The binder, a 116-residue nanobody, covered a patch of strands and loops on a ferredoxin from Alcaligenaceae, where leucine, isoleucine and tryptophan side chains lay among lysines, an arginine and a histidine. All structures and changes in binding described here were computed, and none was measured.

Target sequence: MQQKRWVEACGTQDVAESAIVERKVDGHEVVLMRQGDRFYAAQAVCPHMDERLCDGLLKKNRLICTKHLWQWDIESGQALGAAEKPLMMYPTRVEGSLVYVGLEPENS

Starting nanobody: QLQLVESGGGLVQAGGSLRLSCTASGSVSVQGWFRQGPGKEREFVAVIDVSGGITYYVDSVKGRFTISRDNAKNTLYLQMNSLKSEDTAVYYCAARSPSPVSILYWGKGTRVTVSS

The two are predicted to dock like this:
Amino acid sequence: MQQKRWVEACGTQDVAESAIVERKVDGHEVVLMRQGDRFYAAQAVCPHMDERLCDGLLKKNRLICTKHLWQWDIESGQALGAAEKPLMMYPTRVEGSLVYVGLEPENS
Amino acid sequence: QLQLVESGGGLVQAGGSLRLSCTASGSVSVQGWFRQGPGKEREFVAVIDVSGGITYYVDSVKGRFTISRDNAKNTLYLQMNSLKSEDTAVYYCAARSPSPVSILYWGKGTRVTVSS
């Protein structure tokens, strides 16, 4: 029954192809990513270490942390290979030229 | 324990080329190159996902460096072309094992010096 709260994160023009852009969306630190016509949002900090994922690399739906070579599939947040922790993903929605991130309701 | 042995470093003139090699003693899931220049922190250079064959490069080396593997020899390569003085560094091979606990292993490094 719980519905997501959709919060404007950026314009579609703010995220170039294969770019990783950090935004603070209603107090949540997130990275916005683009692969083709699809936009993705995830936690901004590596789940293993205190590293910013905006400094990582994105190609063919794979995000890699360049400090310790952790890798995730950005469709699911699943770790690739033997990585220990998944990446927390946020749902996204595009409406016109704006990208929205789905967050949990504030009063739950 | 996985062992990584680098070779191929040396002195080269700016604009020249070098090819680095790294042989692994066992199975790897991802391998890459890092480098540490004088007075600098170690930085990422390139990585290859062994199972998928997908490659990534830091922007400063794109178009000049090519990462590859010979799977039969379990050997990682870095072809470095159009070398610049800022490429001078100790180059380290790194790899993750594919075991249930993925451990990051490092080679001892091979020195590359680019002279003008």

Numbering is sequential along each chain and follows no antibody scheme. Each mutation was made in the binder's parent sequence, meaning the best design up to that point.

## Design 1: position 54

I to R at position 54 replaced an isoleucine that rested against target K60. The prediction suggested lower affinity than the parent sequence. The arginine could not be placed reliably, but nearby target K59, K60 and R62 may have repelled its charge.

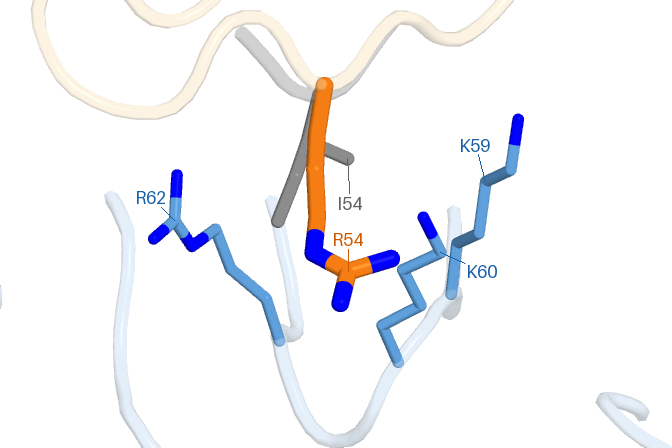
I to R at position 54, overlaid on the parent's pose, with the old side chain gray, the new one orange and target K59, K60 and R62 blue. These views use one predicted model apiece and draw its polar contacts as dashes; the description keeps to bonds found in a majority of the models.

## Design 2: position 49

D to Y at position 49 removed a salt bridge to target R62. This was likely a large improvement in binding, and it was carried forward. The tyrosine packed against target I64 and Q71 and hydrogen-bonded to the L69 backbone, which together apparently outweighed the lost charge pair.

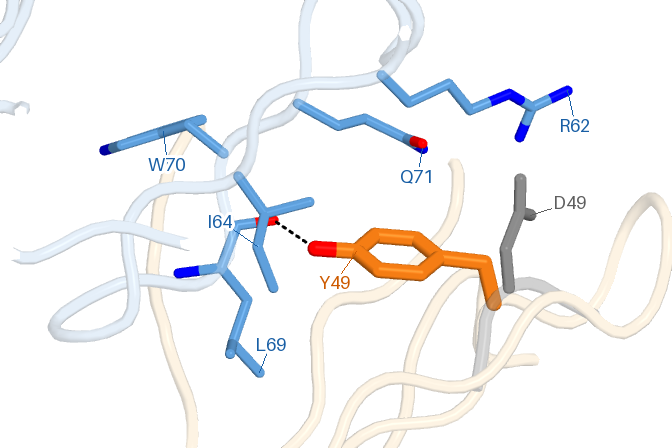
D to Y at position 49, with target R62, I64, L69 and Q71.

## Design 3: position 49

Y to S at position 49 took away the ring lying on target I64 and Q71. Predicted affinity after the mutation was sharply reduced. No dependable pose emerged; serine was probably too short to fill the space or reach the target L69 backbone.

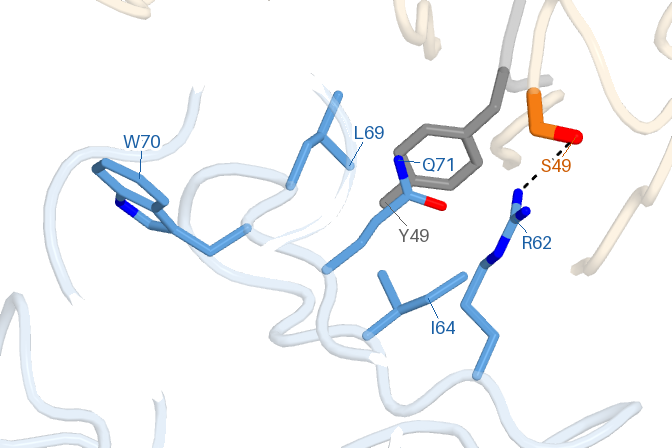
Y to S at position 49, with target I64, L69 and Q71.

## Design 4: position 54

I to E at position 54 changed a residue that now leaned on target R62. Modelled binding hardly moved, and the parent sequence kept isoleucine. The glutamate formed a salt bridge with target R62 and a hydrogen bond to Q71, but binder Y56 lost its bond to the R62 backbone, perhaps cancelling the gain.

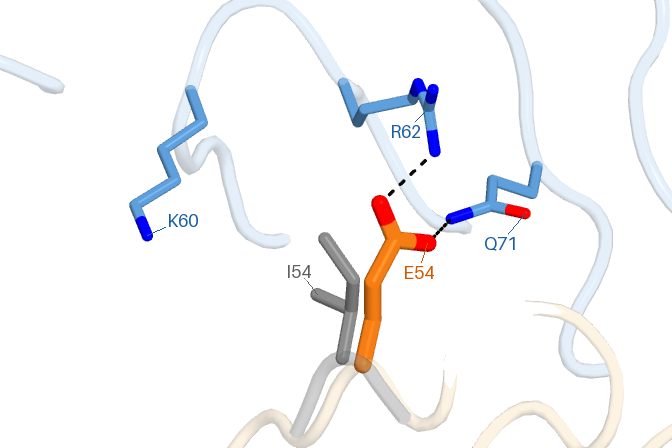
I to E at position 54, with target K60, R62 and Q71.

## Design 5: position 96

R to K at position 96 replaced an arginine that hydrogen-bonded to the target H68 backbone and packed against H68 and W70. Set against the parent sequence, computed affinity came out far behind. The lysine's placement was uncertain, but positive charge alone seemed a poor substitute for arginine's flat guanidinium group.

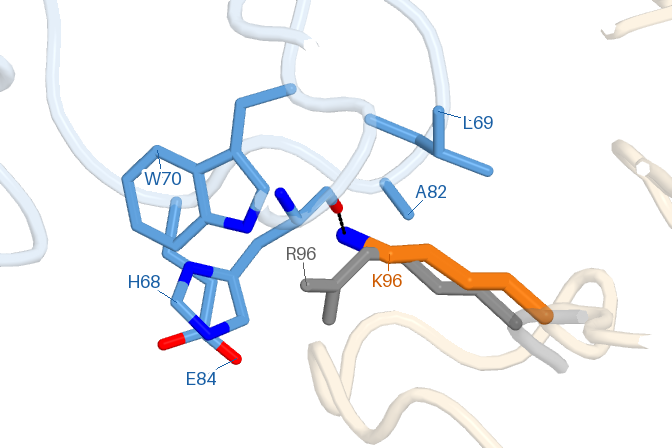
R to K at position 96, with target H68 and W70.

## Design 6: position 49

Y to N at position 49 put a small amide in place of the tyrosine touching target I64, L69 and Q71. In silico, affinity declined steeply. Asparagine hydrogen-bonded to target Q71 and binder V47 gained contact with I64, which apparently could not replace the ring and its backbone bond.

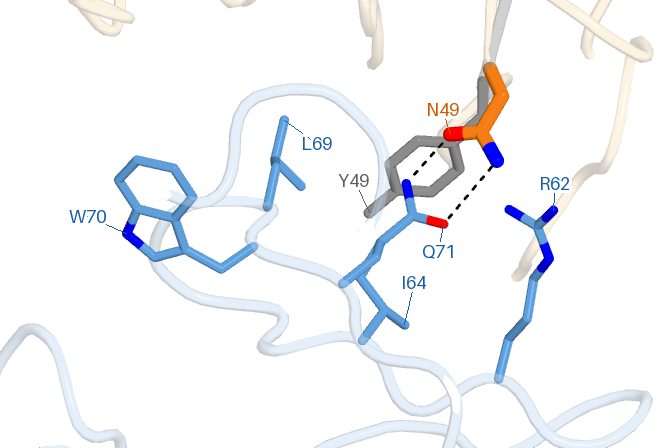
Y to N at position 49, with target I64, L69 and Q71.

## Design 7: position 56

Y to Q at position 56 removed a tyrosine that lay against target L57, K59 and I64 and hydrogen-bonded to the R62 backbone. This appeared to leave predicted affinity far lower. The pose was unresolved, though a flexible polar amide would plausibly cover this largely nonpolar patch poorly.

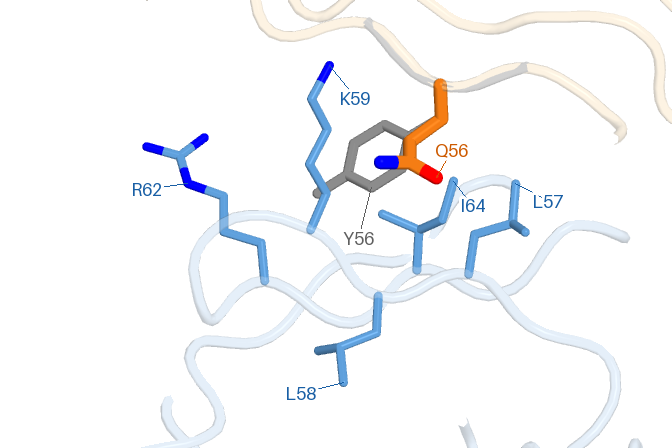
Y to Q at position 56, overlaid on the parent's pose, with target L57, K59, R62 and I64.

## Design 8: position 56

Y to M at position 56 swapped the ring on target L57, K59 and I64 for a flexible hydrophobic chain. It was likely a major setback for binding. Methionine touched those residues and R62, while binder Y49 lost its bond to the target L69 backbone. Hydrophobic contact without a ring seemed insufficient.

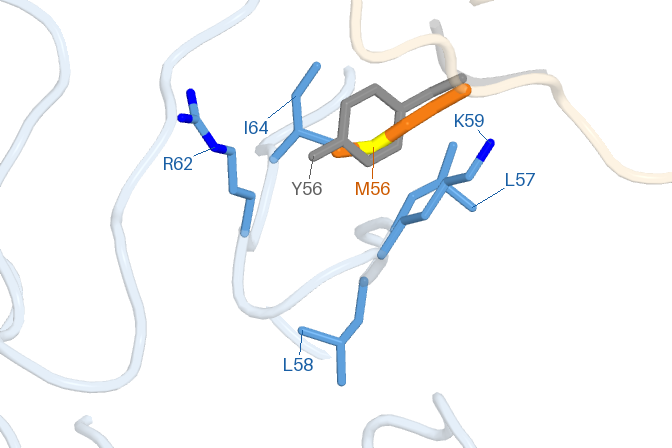
Y to M at position 56, with target L57, K59, R62 and I64.

## Design 9: position 47

V to Y at position 47 enlarged a small side chain seated against target L69. Expected affinity afterwards was greatly reduced. No trustworthy pose was available to explain this, although tyrosine may have been too bulky for the space.

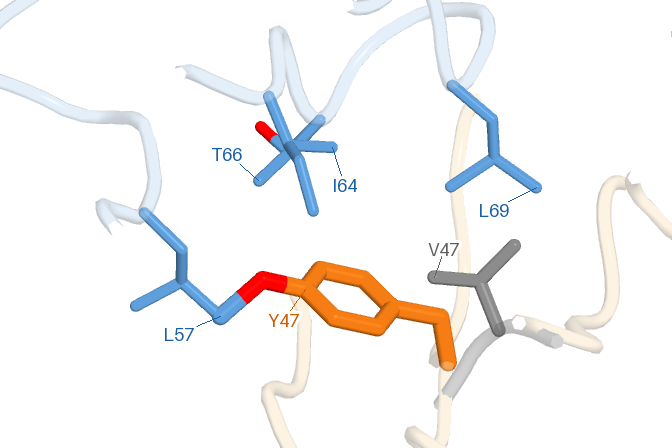
V to Y at position 47, with target L57, I64, T66 and L69.

## Design 10: position 56

Y to W at position 56 put a larger aromatic where tyrosine met target L57, K59, R62 and I64. The mutation badly impaired modelled binding. Tryptophan's contacts could not be assigned, but its fused rings may not have fitted a site that accommodated a single ring.

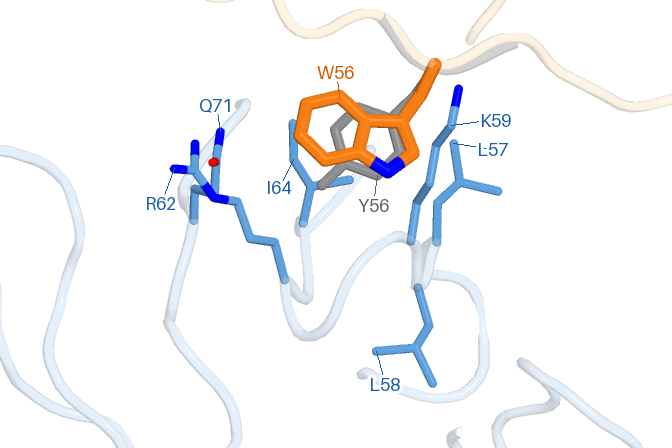
Y to W at position 56, with target L57, K59, R62 and I64.

## Design 11: position 96

R to I at position 96 exchanged the arginine on target H68 and W70 for a branched hydrophobe. Predicted affinity fell well behind that of the parent sequence. Isoleucine touched target A82 instead, and binder Y56 gained a hydrogen bond to Q71. Losing the hold on H68 and W70 probably cost more than these supplied.

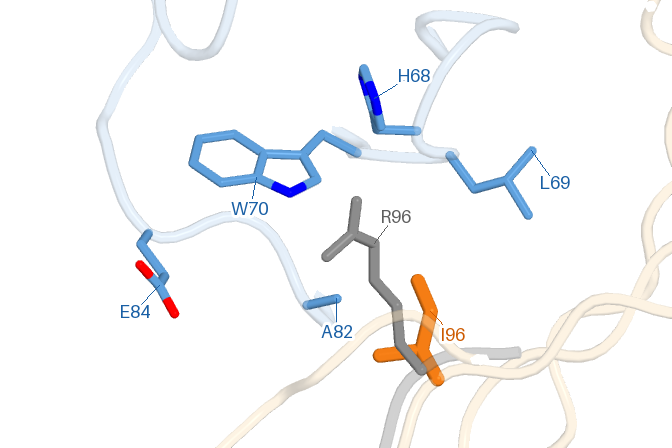
R to I at position 96, with target H68, W70 and A82.

## Design 12: position 56

Y to V at position 56 shortened the side chain spanning target L57, K59 and I64. In silico, affinity dropped far below the parent sequence. The model gave no reliable arrangement; valine presumably lacked the reach to cover this strand surface.

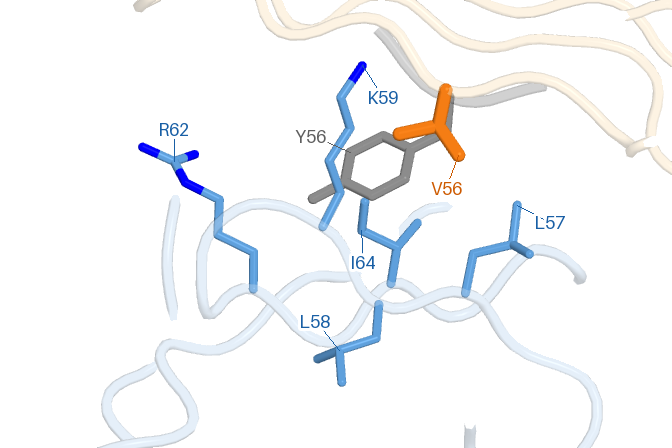
Y to V at position 56, with target L57, K59 and I64.

## Design 13: position 96

R to H at position 96 placed a small ring where arginine engaged target H68 and W70. The calculation pointed to lower affinity. Histidine kept the bond to the H68 backbone and touched target A82, but lost the packing on H68 and W70. Binder S102 gained hydrogen bonds to target A82 and E84, while binder F34 left T66. The retained backbone bond may explain why histidine cost less than lysine or isoleucine.

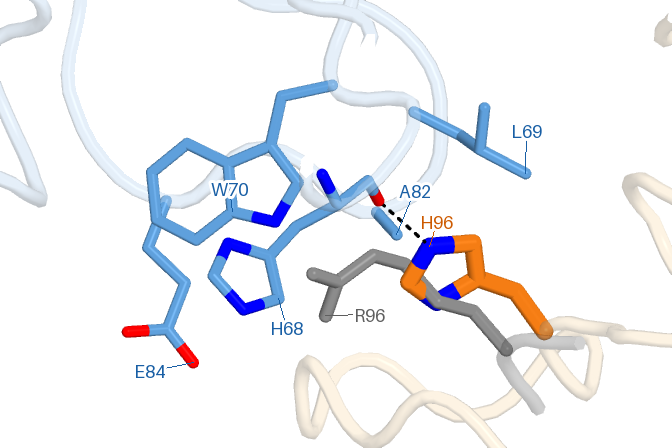
R to H at position 96, with target H68, W70, A82 and E84.

## Design 14: position 56

Y to F at position 56 removed the hydroxyl bonded to the target R62 backbone, leaving the ring that lay on L57, K59 and I64. This was likely an improvement in binding, and it became the parent sequence. Phenylalanine kept that packing and extended it to target L58 and R62, while binder I54 gained contact with K59 and K60. Without the hydroxyl, the ring may have settled more snugly.

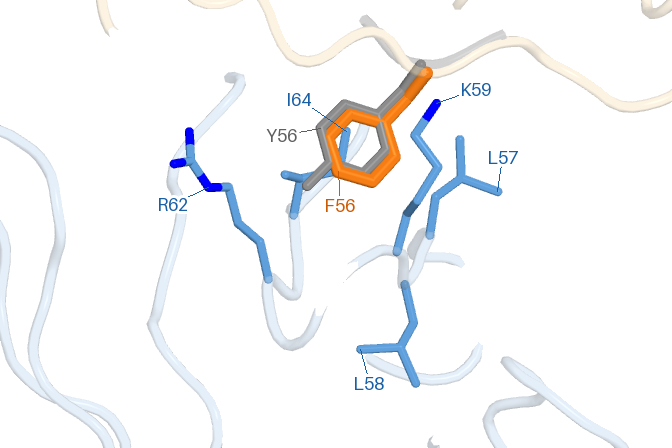
Y to F at position 56, with target L57, L58, K59, R62 and I64.

## Design 15: position 99

S to R at position 99 lengthened a residue that only grazed target A82. Computed affinity after the mutation was much reduced. Yet the arginine hydrogen-bonded to the target backbone at A79, G81 and A83, and binder R96 and S102 gained contacts with A82 and E84, respectively. These contacts did not explain the loss.

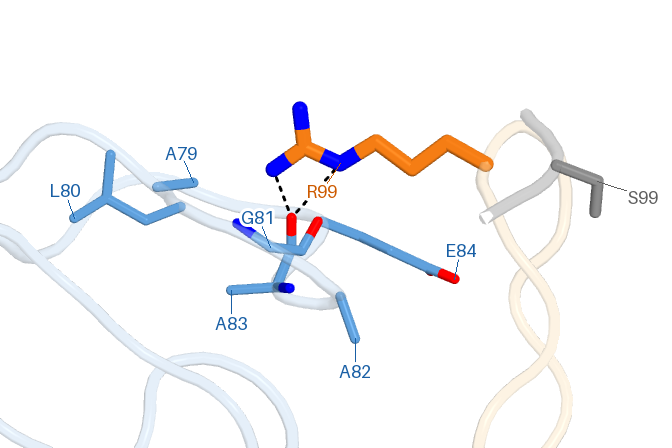
S to R at position 99, with target A79, G81, A82 and A83.

## Design 16: position 49

Y to S at position 49, now alongside binder F56, again removed the tyrosine touching target I64, L69 and Q71. It severely weakened predicted binding. The pose was once more uncertain, and phenylalanine at 56 apparently could not make up for the missing ring.

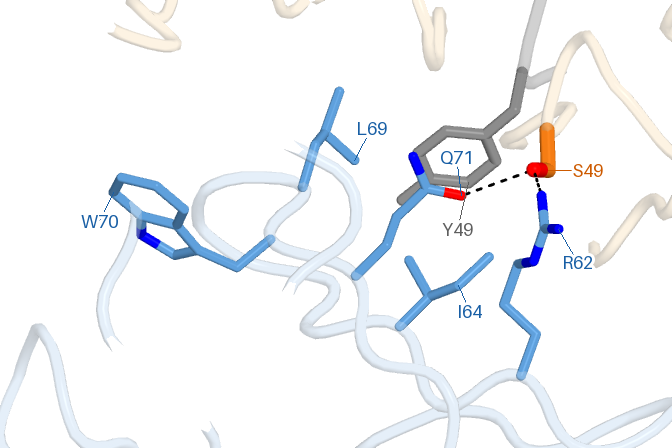
Y to S at position 49, with target R62, I64, L69 and Q71.

## Design 17: position 56

F to L at position 56 replaced the ring covering target L57, L58, K59, R62 and I64. Against the parent sequence, modelled affinity came out far behind. Leucine could not be positioned with confidence, but the result suggested, as with methionine and valine, that a flat ring mattered beyond hydrophobicity.

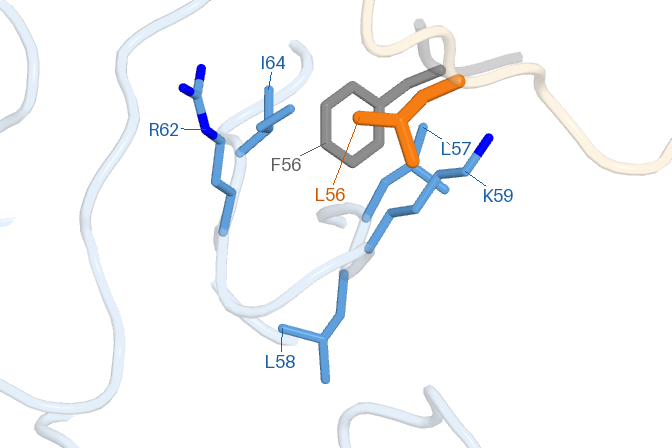
F to L at position 56, with target L57, L58, K59, R62 and I64.

## Design 18: position 49

Y to L at position 49 replaced the tyrosine that packed on target I64 and Q71 and bonded to the L69 backbone. In silico, affinity declined. Leucine lay against target R62 and Q71 without that bond; binder V47 gained contact with I64, and binder F44 lost L69. Its nonpolar bulk probably preserved some packing, making it less costly than serine or asparagine.

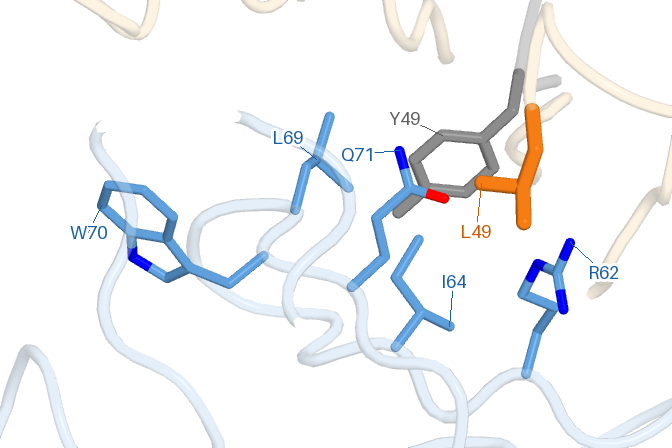
Y to L at position 49, with target R62, I64, L69 and Q71.

## Design 19: position 52

G to D at position 52 added a side chain where glycine had made no consistent target contact. The prediction indicated higher affinity, and the mutation was kept. Aspartate formed a salt bridge with target R62, and binder P100 came against A82. This likely restored the charge pairing given up at position 49 without sacrificing an existing contact.

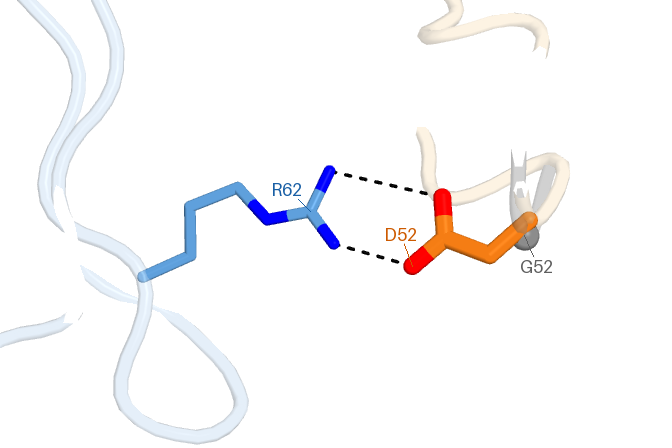
G to D at position 52, with target R62.

## The resulting design

The best design combined D to Y at position 49, G to D at position 52 and Y to F at position 56. It was predicted to bind far better than the start, with a confidently modelled interface.

Final nanobody: QLQLVESGGGLVQAGGSLRLSCTASGSVSVQGWFRQGPGKEREFVAVIYVSDGITFYVDSVKGRFTISRDNAKNTLYLQMNSLKSEDTAVYYCAARSPSPVSILYWGKGTRVTVSS

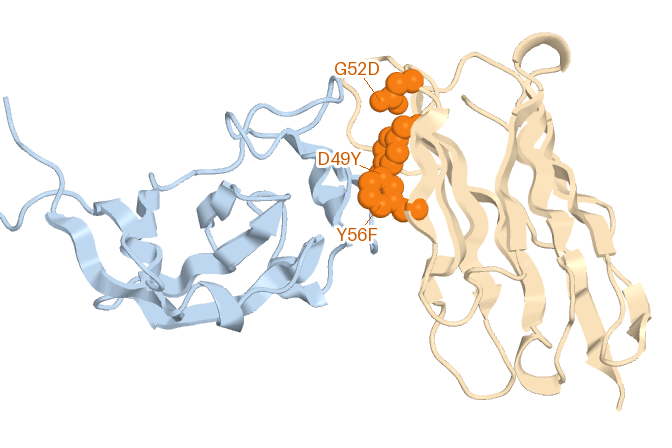
The whole final complex, with the target pale blue, the binder pale orange and side chains that differ from the start as orange spheres.

## What the target favored

The predictions favored two aromatic rings on the target's strands. Binder position 49 did best with tyrosine, which both packed on target I64 and Q71 and reached the L69 backbone. Position 56 preferred a single six-membered ring over target L57 to K59, R62 and I64, with phenylalanine ahead of tyrosine. Arginine suited position 96, holding target H68 and W70, while binder V30, F34, F44 and V47 gathered around target L69. An acid paired with target R62 helped at position 52, but brought no net gain at 54.

The predictions argued against small polar residues at binder position 49, and against aliphatic chains, glutamine or tryptophan at 56. They also disfavored tyrosine's bulk at 47, arginine at 54 or 99, and every replacement tried at 96, even lysine.